The target was the molybdopterin synthase sulfur carrier subunit from Alphaproteobacteria.

Target sequence: MKVLYFSWIKDNIGKNEEDLSLNDNIKTISDLINYLITINENYKKAFSDISIIRFSKNMNLVNIDEMIDNDDEIAFFPPMTGG

Starting antibody Fv: VH: QVQLVQSGAEVKKPGSSVKVSCKASGYTSDEYTVEWVRQAPGQGLEWMGIINVQVGVPDYNQRFKGRVTITADESTSTAYMELSSLRSEDTAVYYCARRDVDSPPEETLWGQGTLVTVSS VL: DIVMTQTPLSLSVTPGQPASISCRSSQSLVDSRGITHLHWYLQKPGQSPQLLIYEASNRASGVPDRFSGSGSGTDFTLKISRVEAEDVGVYYCMQAIESRHTFGQGTKLEIK

Predicted complex (target, then binder):
Amino acid sequence: MKVLYFSWIKDNIGKNEEDLSLNDNIKTISDLINYLITINENYKKAFSDISIIRFSKNMNLVNIDEMIDNDDEIAFFPPMTGG
Amino acid sequence: QVQLVQSGAEVKKPGSSVKVSCKASGYTSDEYTVEWVRQAPGQGLEWMGIINVQVGVPDYNQRFKGRVTITADESTSTAYMELSSLRSEDTAVYYCARRDVDSPPEETLWGQGTLVTVSS
Amino acid sequence: DIVMTQTPLSLSVTPGQPASISCRSSQSLVDSRGITHLHWYLQKPGQSPQLLIYEASNRASGVPDRFSGSGSGTDFTLKISRVEAEDVGVYYCMQAIESRHTFGQGTKLEIK
Repeated sequence: MKVLYFSWIKDNIGKNEEDLSLNDNIKTISDLINYLITINENYKKAFSDISIIRFSKNMNLVNIDEMIDNDDEIAFFPPMTGG
Repeated sequence: QVQLVQSGAEVKKPGSSVKVSCKASGYTSDEYTVEWVRQAPGQGLEWMGIINVQVGVPDYNQRFKGRVTITADESTSTAYMELSSLRSEDTAVYYCARRDVDSPPEETLWGQGTLVTVSS
Repeated sequence: DIVMTQTPLSLSVTPGQPASISCRSSQSLVDSRGITHLHWYLQKPGQSPQLLIYEASNRASGVPDRFSGSGSGTDFTLKISRVEAEDVGVYYCMQAIESRHTFGQGTKLEIK
């Protein structure tokens, strides 16, 4: 699985992307986030307010309950608030 | 100083497609959004969709989901809106608006508008 | 989708008199950080929309201080303390709390 980070999420984590292998307990984006916040304090800080984070799976905007697998590309990025 | 310049007016037949461009002149930023808004003659503003250009992920007004495609070319600082299966009701002025992700709403730039006329 | 309802849909105002436009959302526009994602636009005849008020109450750069915005949650008001001839046009509220934005129906302001 490839995971991409943008904006302040990238800045907190210190990477723009990483490769991960999912275990059997990680089935949704929610499960992935719960794993990521256990890595270190930077990940915990990056994901501290999920309501201001958006998700994509393979370039499609999805909700937090979206099912994922090891072949997917997942991105985390800011809300698309306009003016 | 940055401006958004849209492609010129178009006259289209029903059933065809139109692709409107929106180019930022001069300055480019890594992370920004472009949204599209249309206005039929004598009508209010109707939001069509938005794209985060660096991420490349769009979201759409459900009324257009099957007919509208929003894309961007980061190398040319140009966003595109394509509307397919055109109907006479799609006659409108189409606007783009751009805002850098970390900028306040008042820094949003608006294009000049593109008239699309759909007639037989 | 979040429905935005403006009242009135048109106003006819004597120059120098106040005007008030109401906007109501079907859901709260306040995010977890306390930011209100409600914006007001003016579209003057023949022009692109221009931002007047952002985040419910902040005047955009170059907007005269006779314009003010107030409200929170679901009920918002745009006030013009003294209407001038240059204020004619259509006023729209717009929500941007999520990726799918919506405009109110618009309020046409005319000089009586």

All structures and binding effects described here were computed, not measured, and remain predictions.

The first candidate changed V to A at position H:55 in CDR-H2 (H: and L: mark the antibody's heavy and light chains, each numbered sequentially; target residues have no prefix). The valine lay against F6 and F77. Predicted affinity rose sharply, and the substitution was kept. Alanine still touched both rings, while H:E31 gained contact with F6 and a salt bridge to K10, and H:R99 gained a hydrogen bond to the G82 backbone. The smaller side chain may have let the neighbouring loops settle closer.

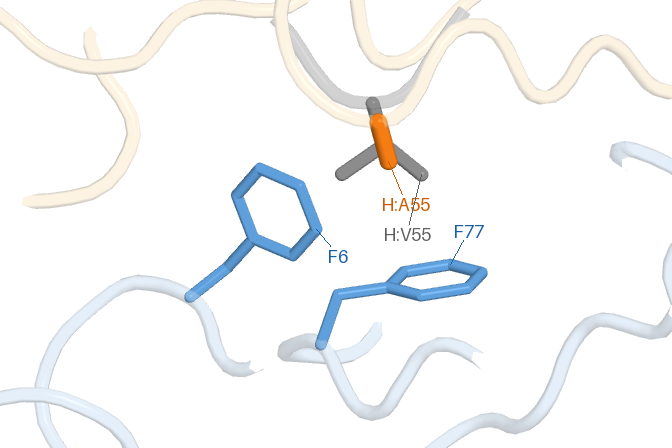
V to A at position H:55, with the old side chain in gray, the new one in orange and target residues F6 and F77 in blue. These views use one predicted model apiece and draw its polar contacts as dashes; the text counts only contacts that most of the models share.

On that background, R to H at position H:99 replaced a CDR-H3 arginine that touched G82 and hydrogen-bonded to its backbone. Predicted binding was improved, making this the best design so far. Histidine retained the contact without the hydrogen bond, suggesting that a shorter, largely neutral side chain suited the target's C-terminal tail better.

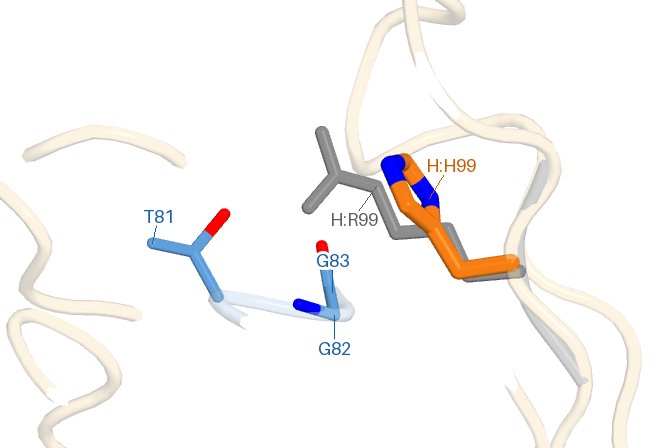
R to H at position H:99, shown with T81, G82 and G83.

The next candidate carried E to H at position H:35, where the CDR-H1 glutamate only grazed G82 and G83. Predicted affinity fell relative to the best design so far, so glutamate stayed. Histidine made marginal contact with G83 alone, and such faint contacts offered little explanation for the loss.

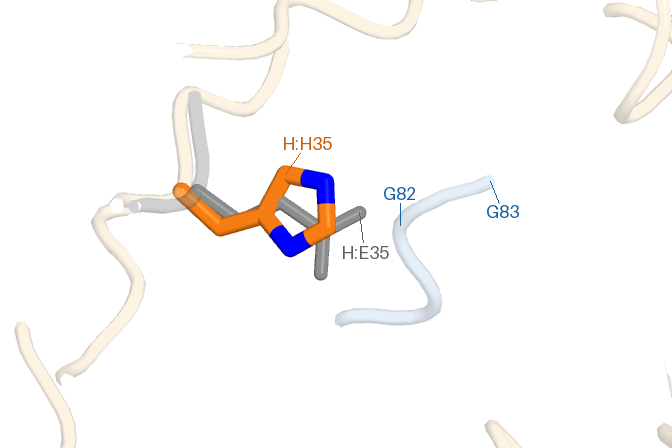
E to H at position H:35, shown with G82 and G83.

H to N at position H:99 replaced the histidine resting against G82. Predicted binding was essentially unchanged, and histidine was retained. Asparagine made the same contact, so the earlier gain probably owed more to removing arginine's length or charge than to the histidine ring itself.

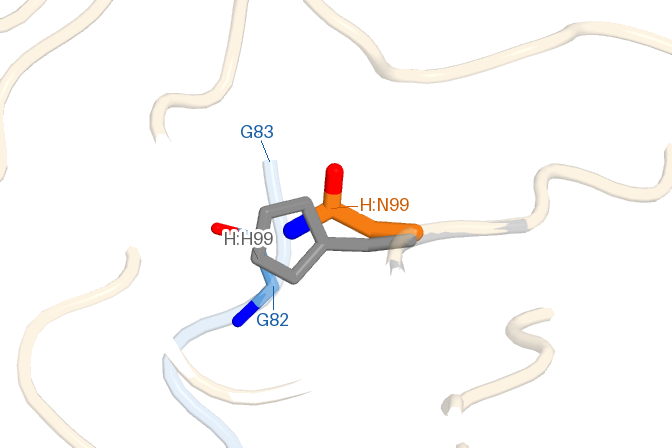
H to N at position H:99, alongside G82 and G83.

In CDR-H2, D to L at position H:59 altered a residue in contact with L61. Predicted binding was greatly reduced, and the candidate was dropped. Leucine reached both L61 and M80, and L:S99 gained a hydrogen bond to the M80 backbone, but L:H37 lost contact with T81. The added hydrophobic bulk may have shifted the target's tail, or the aspartate's charge may have mattered.

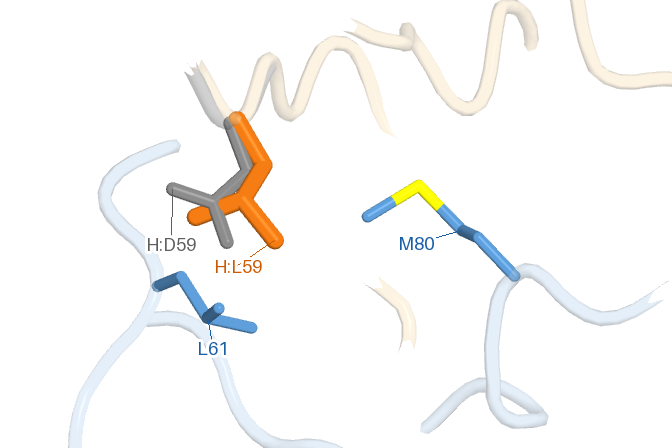
D to L at position H:59, shown with L61 and M80.

In CDR-L1, R to V at position L:33 replaced an arginine that leaned on I52. Predicted affinity fell steeply, and arginine was kept. Valine lost I52 and only brushed D49, while the hydrogen bond from H:D102 to S7 disappeared. Arginine's reach probably mattered, and its positive charge may also have suited the nearby acidic D49.

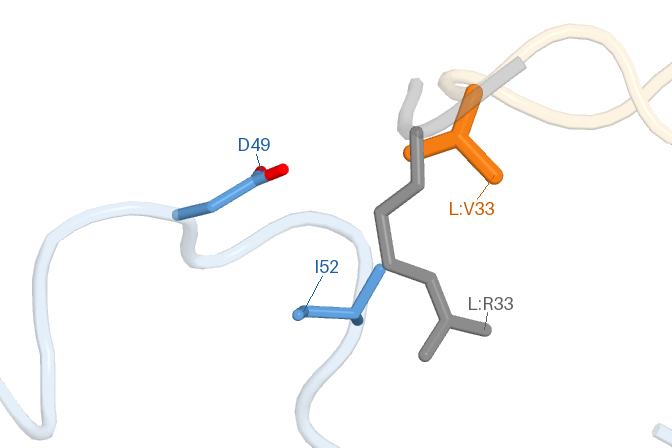
R to V at position L:33, shown with D49 and I52.

I to M at position H:50 exchanged one hydrophobic CDR-H2 side chain for another at a contact with M80. The result was a large fall in predicted affinity, and the substitution was discarded. Methionine still met M80, although H:E31 lost contact with F6. The stiffer, branched isoleucine may have supplied a shape that flexible methionine could not reproduce.

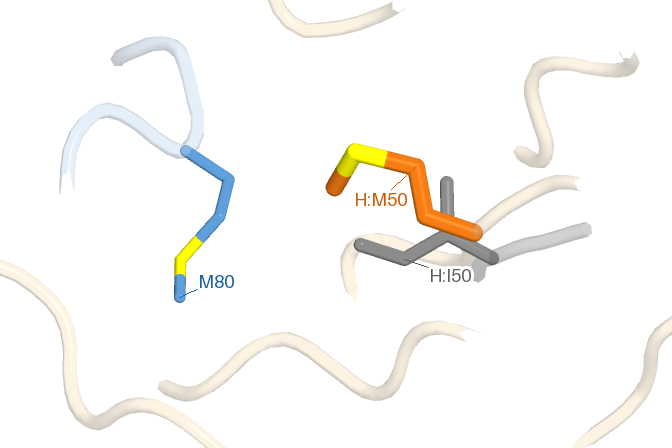
I to M at position H:50, beside M80.

Another CDR-H2 candidate changed P to V at position H:58, where proline lay at the fringe of M59 and L61. Predicted binding was reduced, so proline remained. Valine had no consistent contact with the target, and the adjacent H:V57 lost contact with S56. Proline's constrained backbone probably helped hold that neighbour in place.

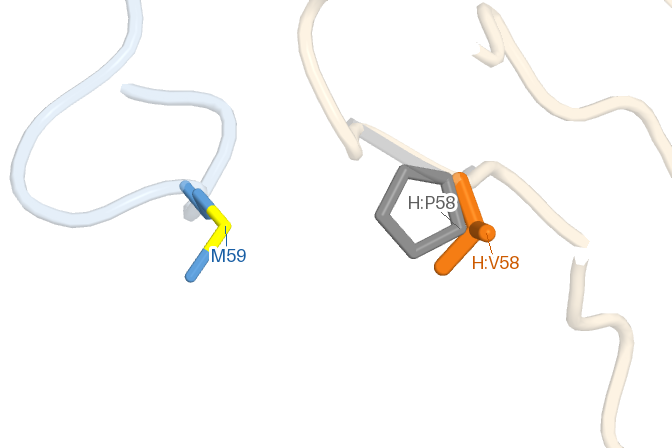
P to V at position H:58, shown with M59.

E to Y at position H:35 again replaced the glutamate that skimmed G82 and G83. Predicted affinity fell, and the candidate was set aside. Tyrosine and H:T108 both formed hydrogen bonds to the G83 backbone, and L:H39 formed one to the G82 backbone, while L:A96 lost contact with T81. The new bonds thus brought no net benefit. Since histidine had also fared worse, this site may have preferred glutamate's charge or had little room for a ring.

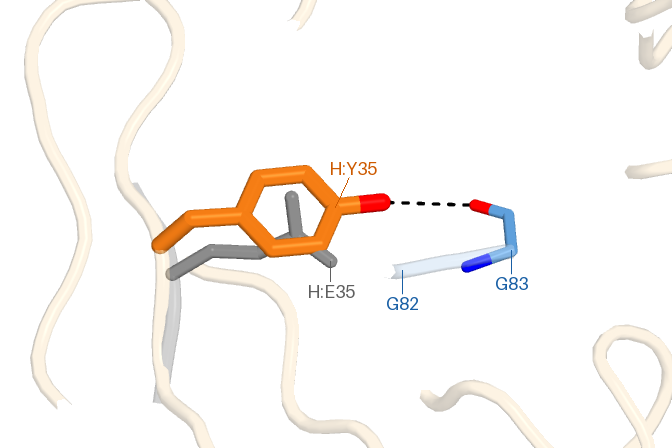
E to Y at position H:35, alongside G82 and G83.

Q to Y at position H:54 placed an aromatic ring where a CDR-H2 glutamine touched F6. This reduced predicted binding and was not carried forward. Tyrosine reached F6 and F77, but contacts were lost between H:E31 and F6, H:A55 and F77, and H:V101 and P78. The ring appeared to gain its place at the expense of the surrounding residues.

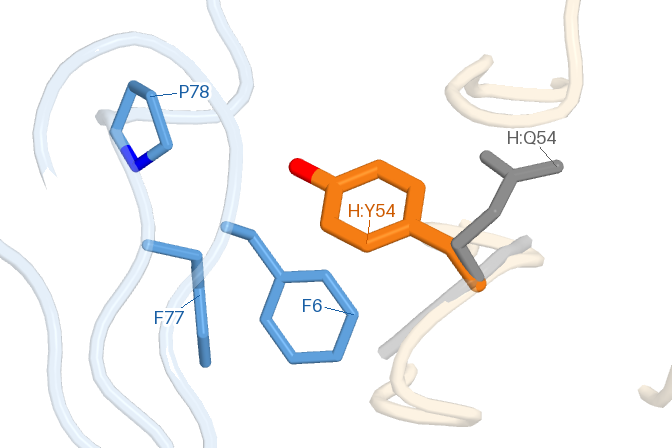
Q to Y at position H:54, shown with F6, F77 and P78.

In CDR-L3, S to D at position L:99 added a negative charge where serine contacted M80. Predicted affinity held about level, and serine stayed. Aspartate kept that contact, hydrogen-bonded to the M80 backbone and formed a salt bridge with the target's R54. The cost of stripping water from the carboxylate may have cancelled these gains.

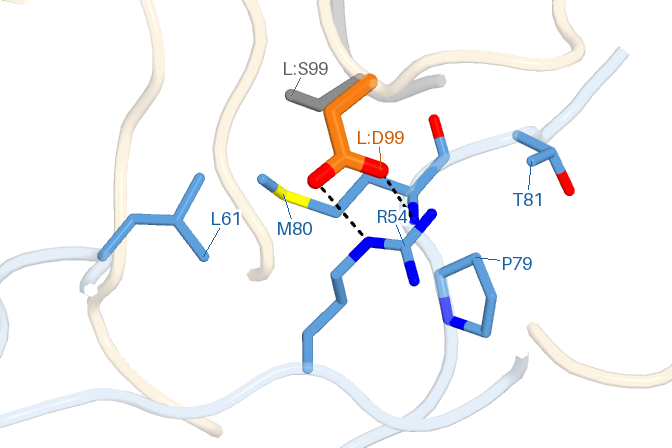
S to D at position L:99, shown with target residues R54, L61, P79, M80 and T81.

Q to V at position H:54 shortened the glutamine lying against F6. Predicted binding was strongly reduced, and glutamine was again retained. Valine still touched F6, so the contacts did not account for the loss. Taken with the tyrosine result, this suggested a preference for a flexible, polar side chain here.

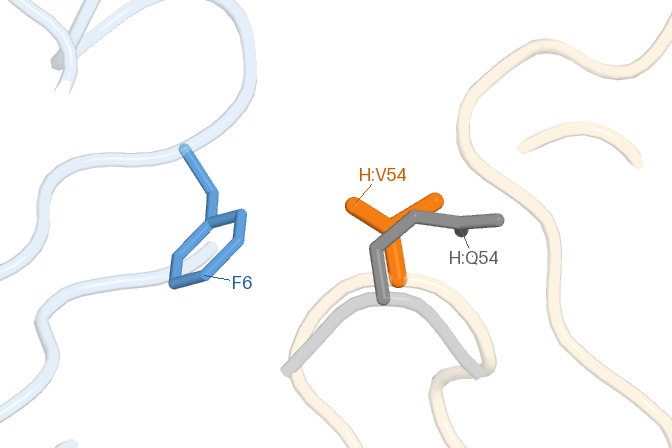
Q to V at position H:54, beside F6.

In CDR-H1, E to I at position H:31 replaced a glutamate that contacted F6 and S7 and hydrogen-bonded to the S7 backbone. Predicted affinity fell far below that of the best design so far, and the substitution was rejected. The complex could not be modelled reliably, leaving the new contacts and the cause uncertain. One possibility was that isoleucine's nonpolar side chain could not replace the hydrogen bond.

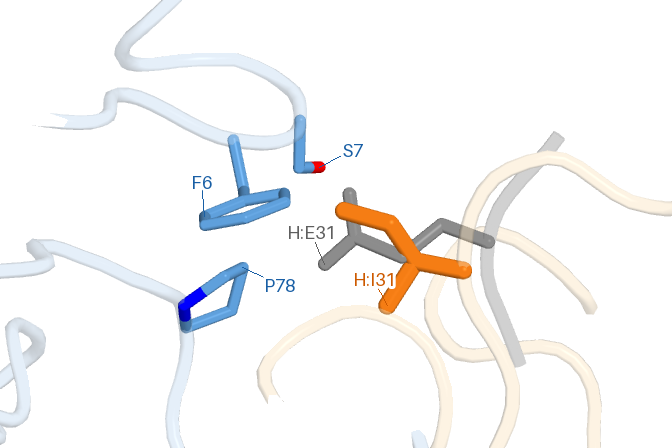
E to I at position H:31, shown with F6, S7 and P78.

N to F at position H:52 introduced an aromatic ring where a CDR-H2 asparagine touched M80. Predicted affinity rose, and the candidate became the best design so far. Phenylalanine spanned F6, F77 and M80, although contacts were lost between H:E31 and S7, H:A55 and F77, and H:V101 and P78. Bridging the target's aromatic pair and its methionine with one hydrophobic side chain probably outweighed those losses.

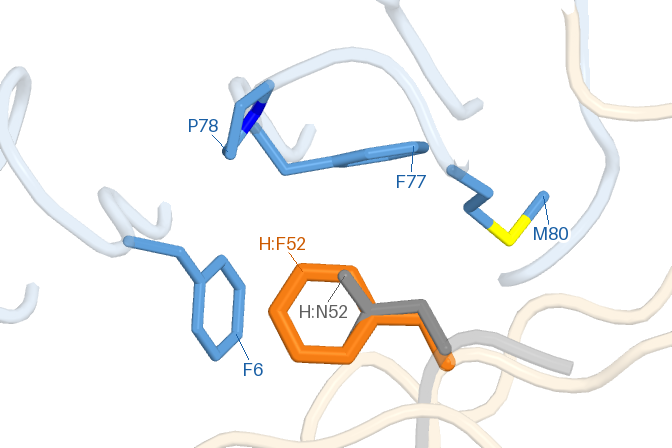
N to F at position H:52, shown with F6, F77, P78 and M80.

With H:F52 in place, H to Y at position L:37 changed a CDR-L1 residue lying against T81. There was no appreciable change in predicted binding, and histidine was kept. Tyrosine made the same contact, suggesting that either ring could provide a surface for the threonine.

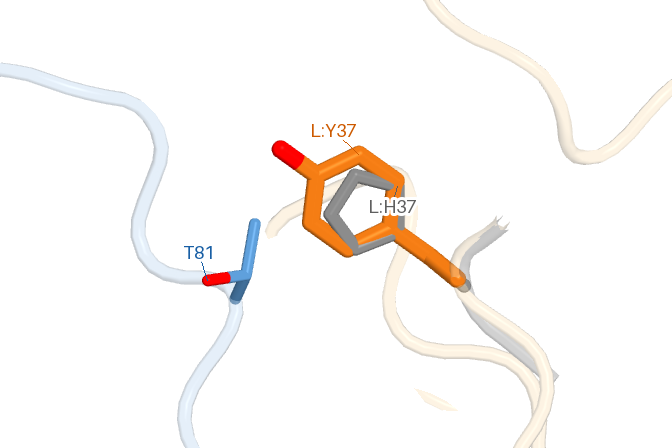
H to Y at position L:37, beside T81.

G to K at position H:56 added a long side chain where the CDR-H2 glycine had scarcely reached M59. Predicted affinity stayed about the same, and the substitution was not adopted. Lysine made fuller contact with M59, and H:V101 regained P78. These contacts may have been too peripheral to repay the cost of restraining a flexible lysine.

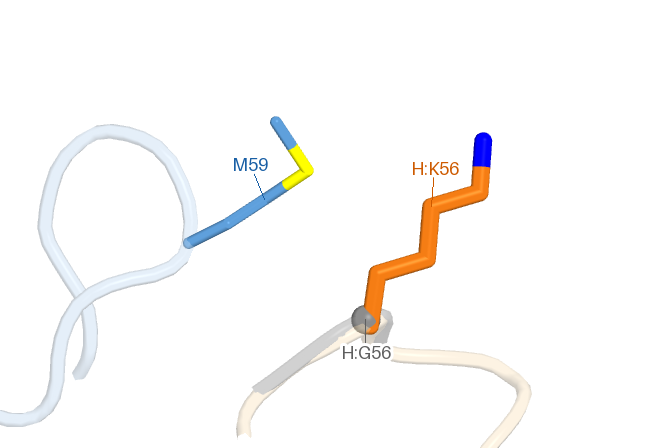
G to K at position H:56, shown with M59.

In CDR-L3, A to G at position L:96 removed the methyl group of an alanine in contact with T81. This left predicted binding effectively unchanged, and alanine remained. Glycine only grazed T81, which implied that the methyl contributed little, perhaps because other light-chain residues also supported the threonine.

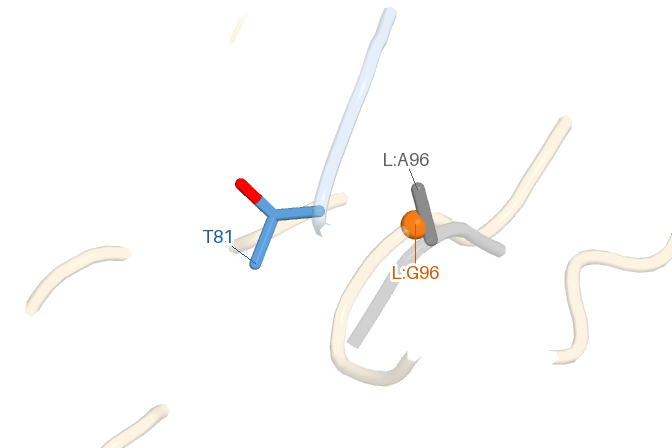
A to G at position L:96, shown with T81.

I to E at position H:50 put a carboxylate in place of the isoleucine that rested on M80. Predicted affinity fell sharply, and isoleucine was retained. Glutamate still touched M80, but L:H37 lost T81, and the hydrogen bonds from L:Y41 to the G83 backbone and from L:H101 to the M80 backbone were lost. A charge beside the methionine probably unsettled the tail. Because methionine at H:50 had also been costly, shape appeared to matter as well as hydrophobicity.

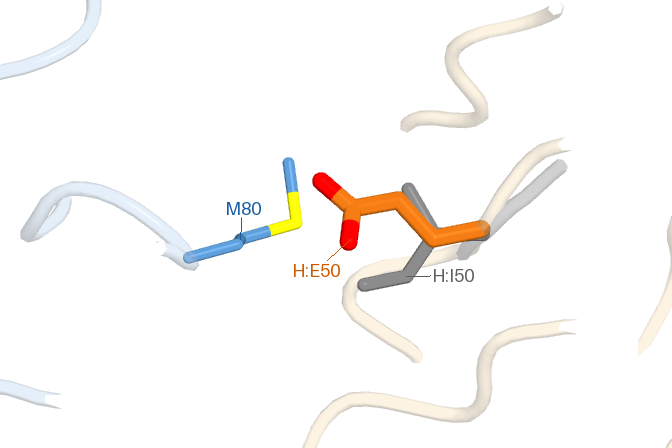
I to E at position H:50, beside M80.

The best design overall combined V to A at position H:55, R to H at position H:99 and N to F at position H:52. Its predicted binding was greatly improved over that of the starting antibody, and its interface was modelled with confidence.

Final design: VH: QVQLVQSGAEVKKPGSSVKVSCKASGYTSDEYTVEWVRQAPGQGLEWMGIIFVQAGVPDYNQRFKGRVTITADESTSTAYMELSSLRSEDTAVYYCARHDVDSPPEETLWGQGTLVTVSS VL: DIVMTQTPLSLSVTPGQPASISCRSSQSLVDSRGITHLHWYLQKPGQSPQLLIYEASNRASGVPDRFSGSGSGTDFTLKISRVEAEDVGVYYCMQAIESRHTFGQGTKLEIK

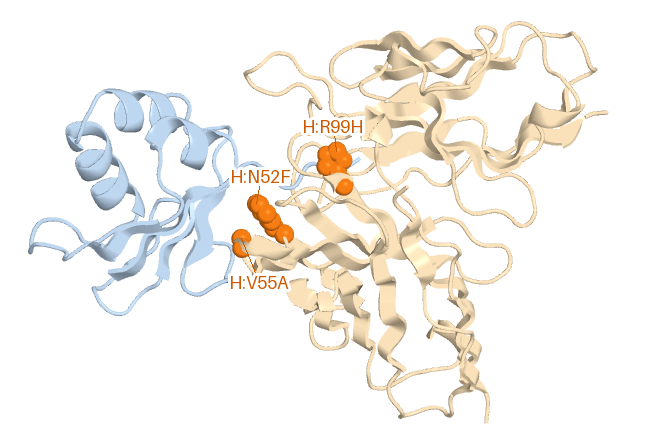
The whole final complex, with the target in pale blue, the antibody in pale orange and the side chains that differ from the start as orange spheres.

Taken together, the predictions favored a closely fitted hydrophobic surface over F6, F77 and M80: an aromatic ring at H:52, a small side chain at H:55 and branched isoleucine at H:50. Beside these, H:V57 covered S56, M59, L61 and F77, probably positioned by H:P58. Around this core, the predictions favored keeping the polar residues, namely H:E31 at S7 and K10, H:Q54 at F6, H:D59 at L61 and the long L:R33 at I52. Along the tail from T81 to G83, they favored compact histidine or asparagine over arginine at H:99 and glutamate at H:35, with L:Y41 and L:H101 supplying hydrogen bonds to the target's backbone at G83 and M80.

The changes to avoid, as modelled, were aliphatic replacements for the polar residues around the core, methionine or a negative charge at H:50, and rings at H:35 or H:54. Positions H:56, L:37, L:96 and L:99 each tolerated the one alternative tried, without benefit. Added contacts, hydrogen bonds or salt bridges did not reliably raise predicted affinity, which appeared to depend more on how well each side chain fitted among its neighbours.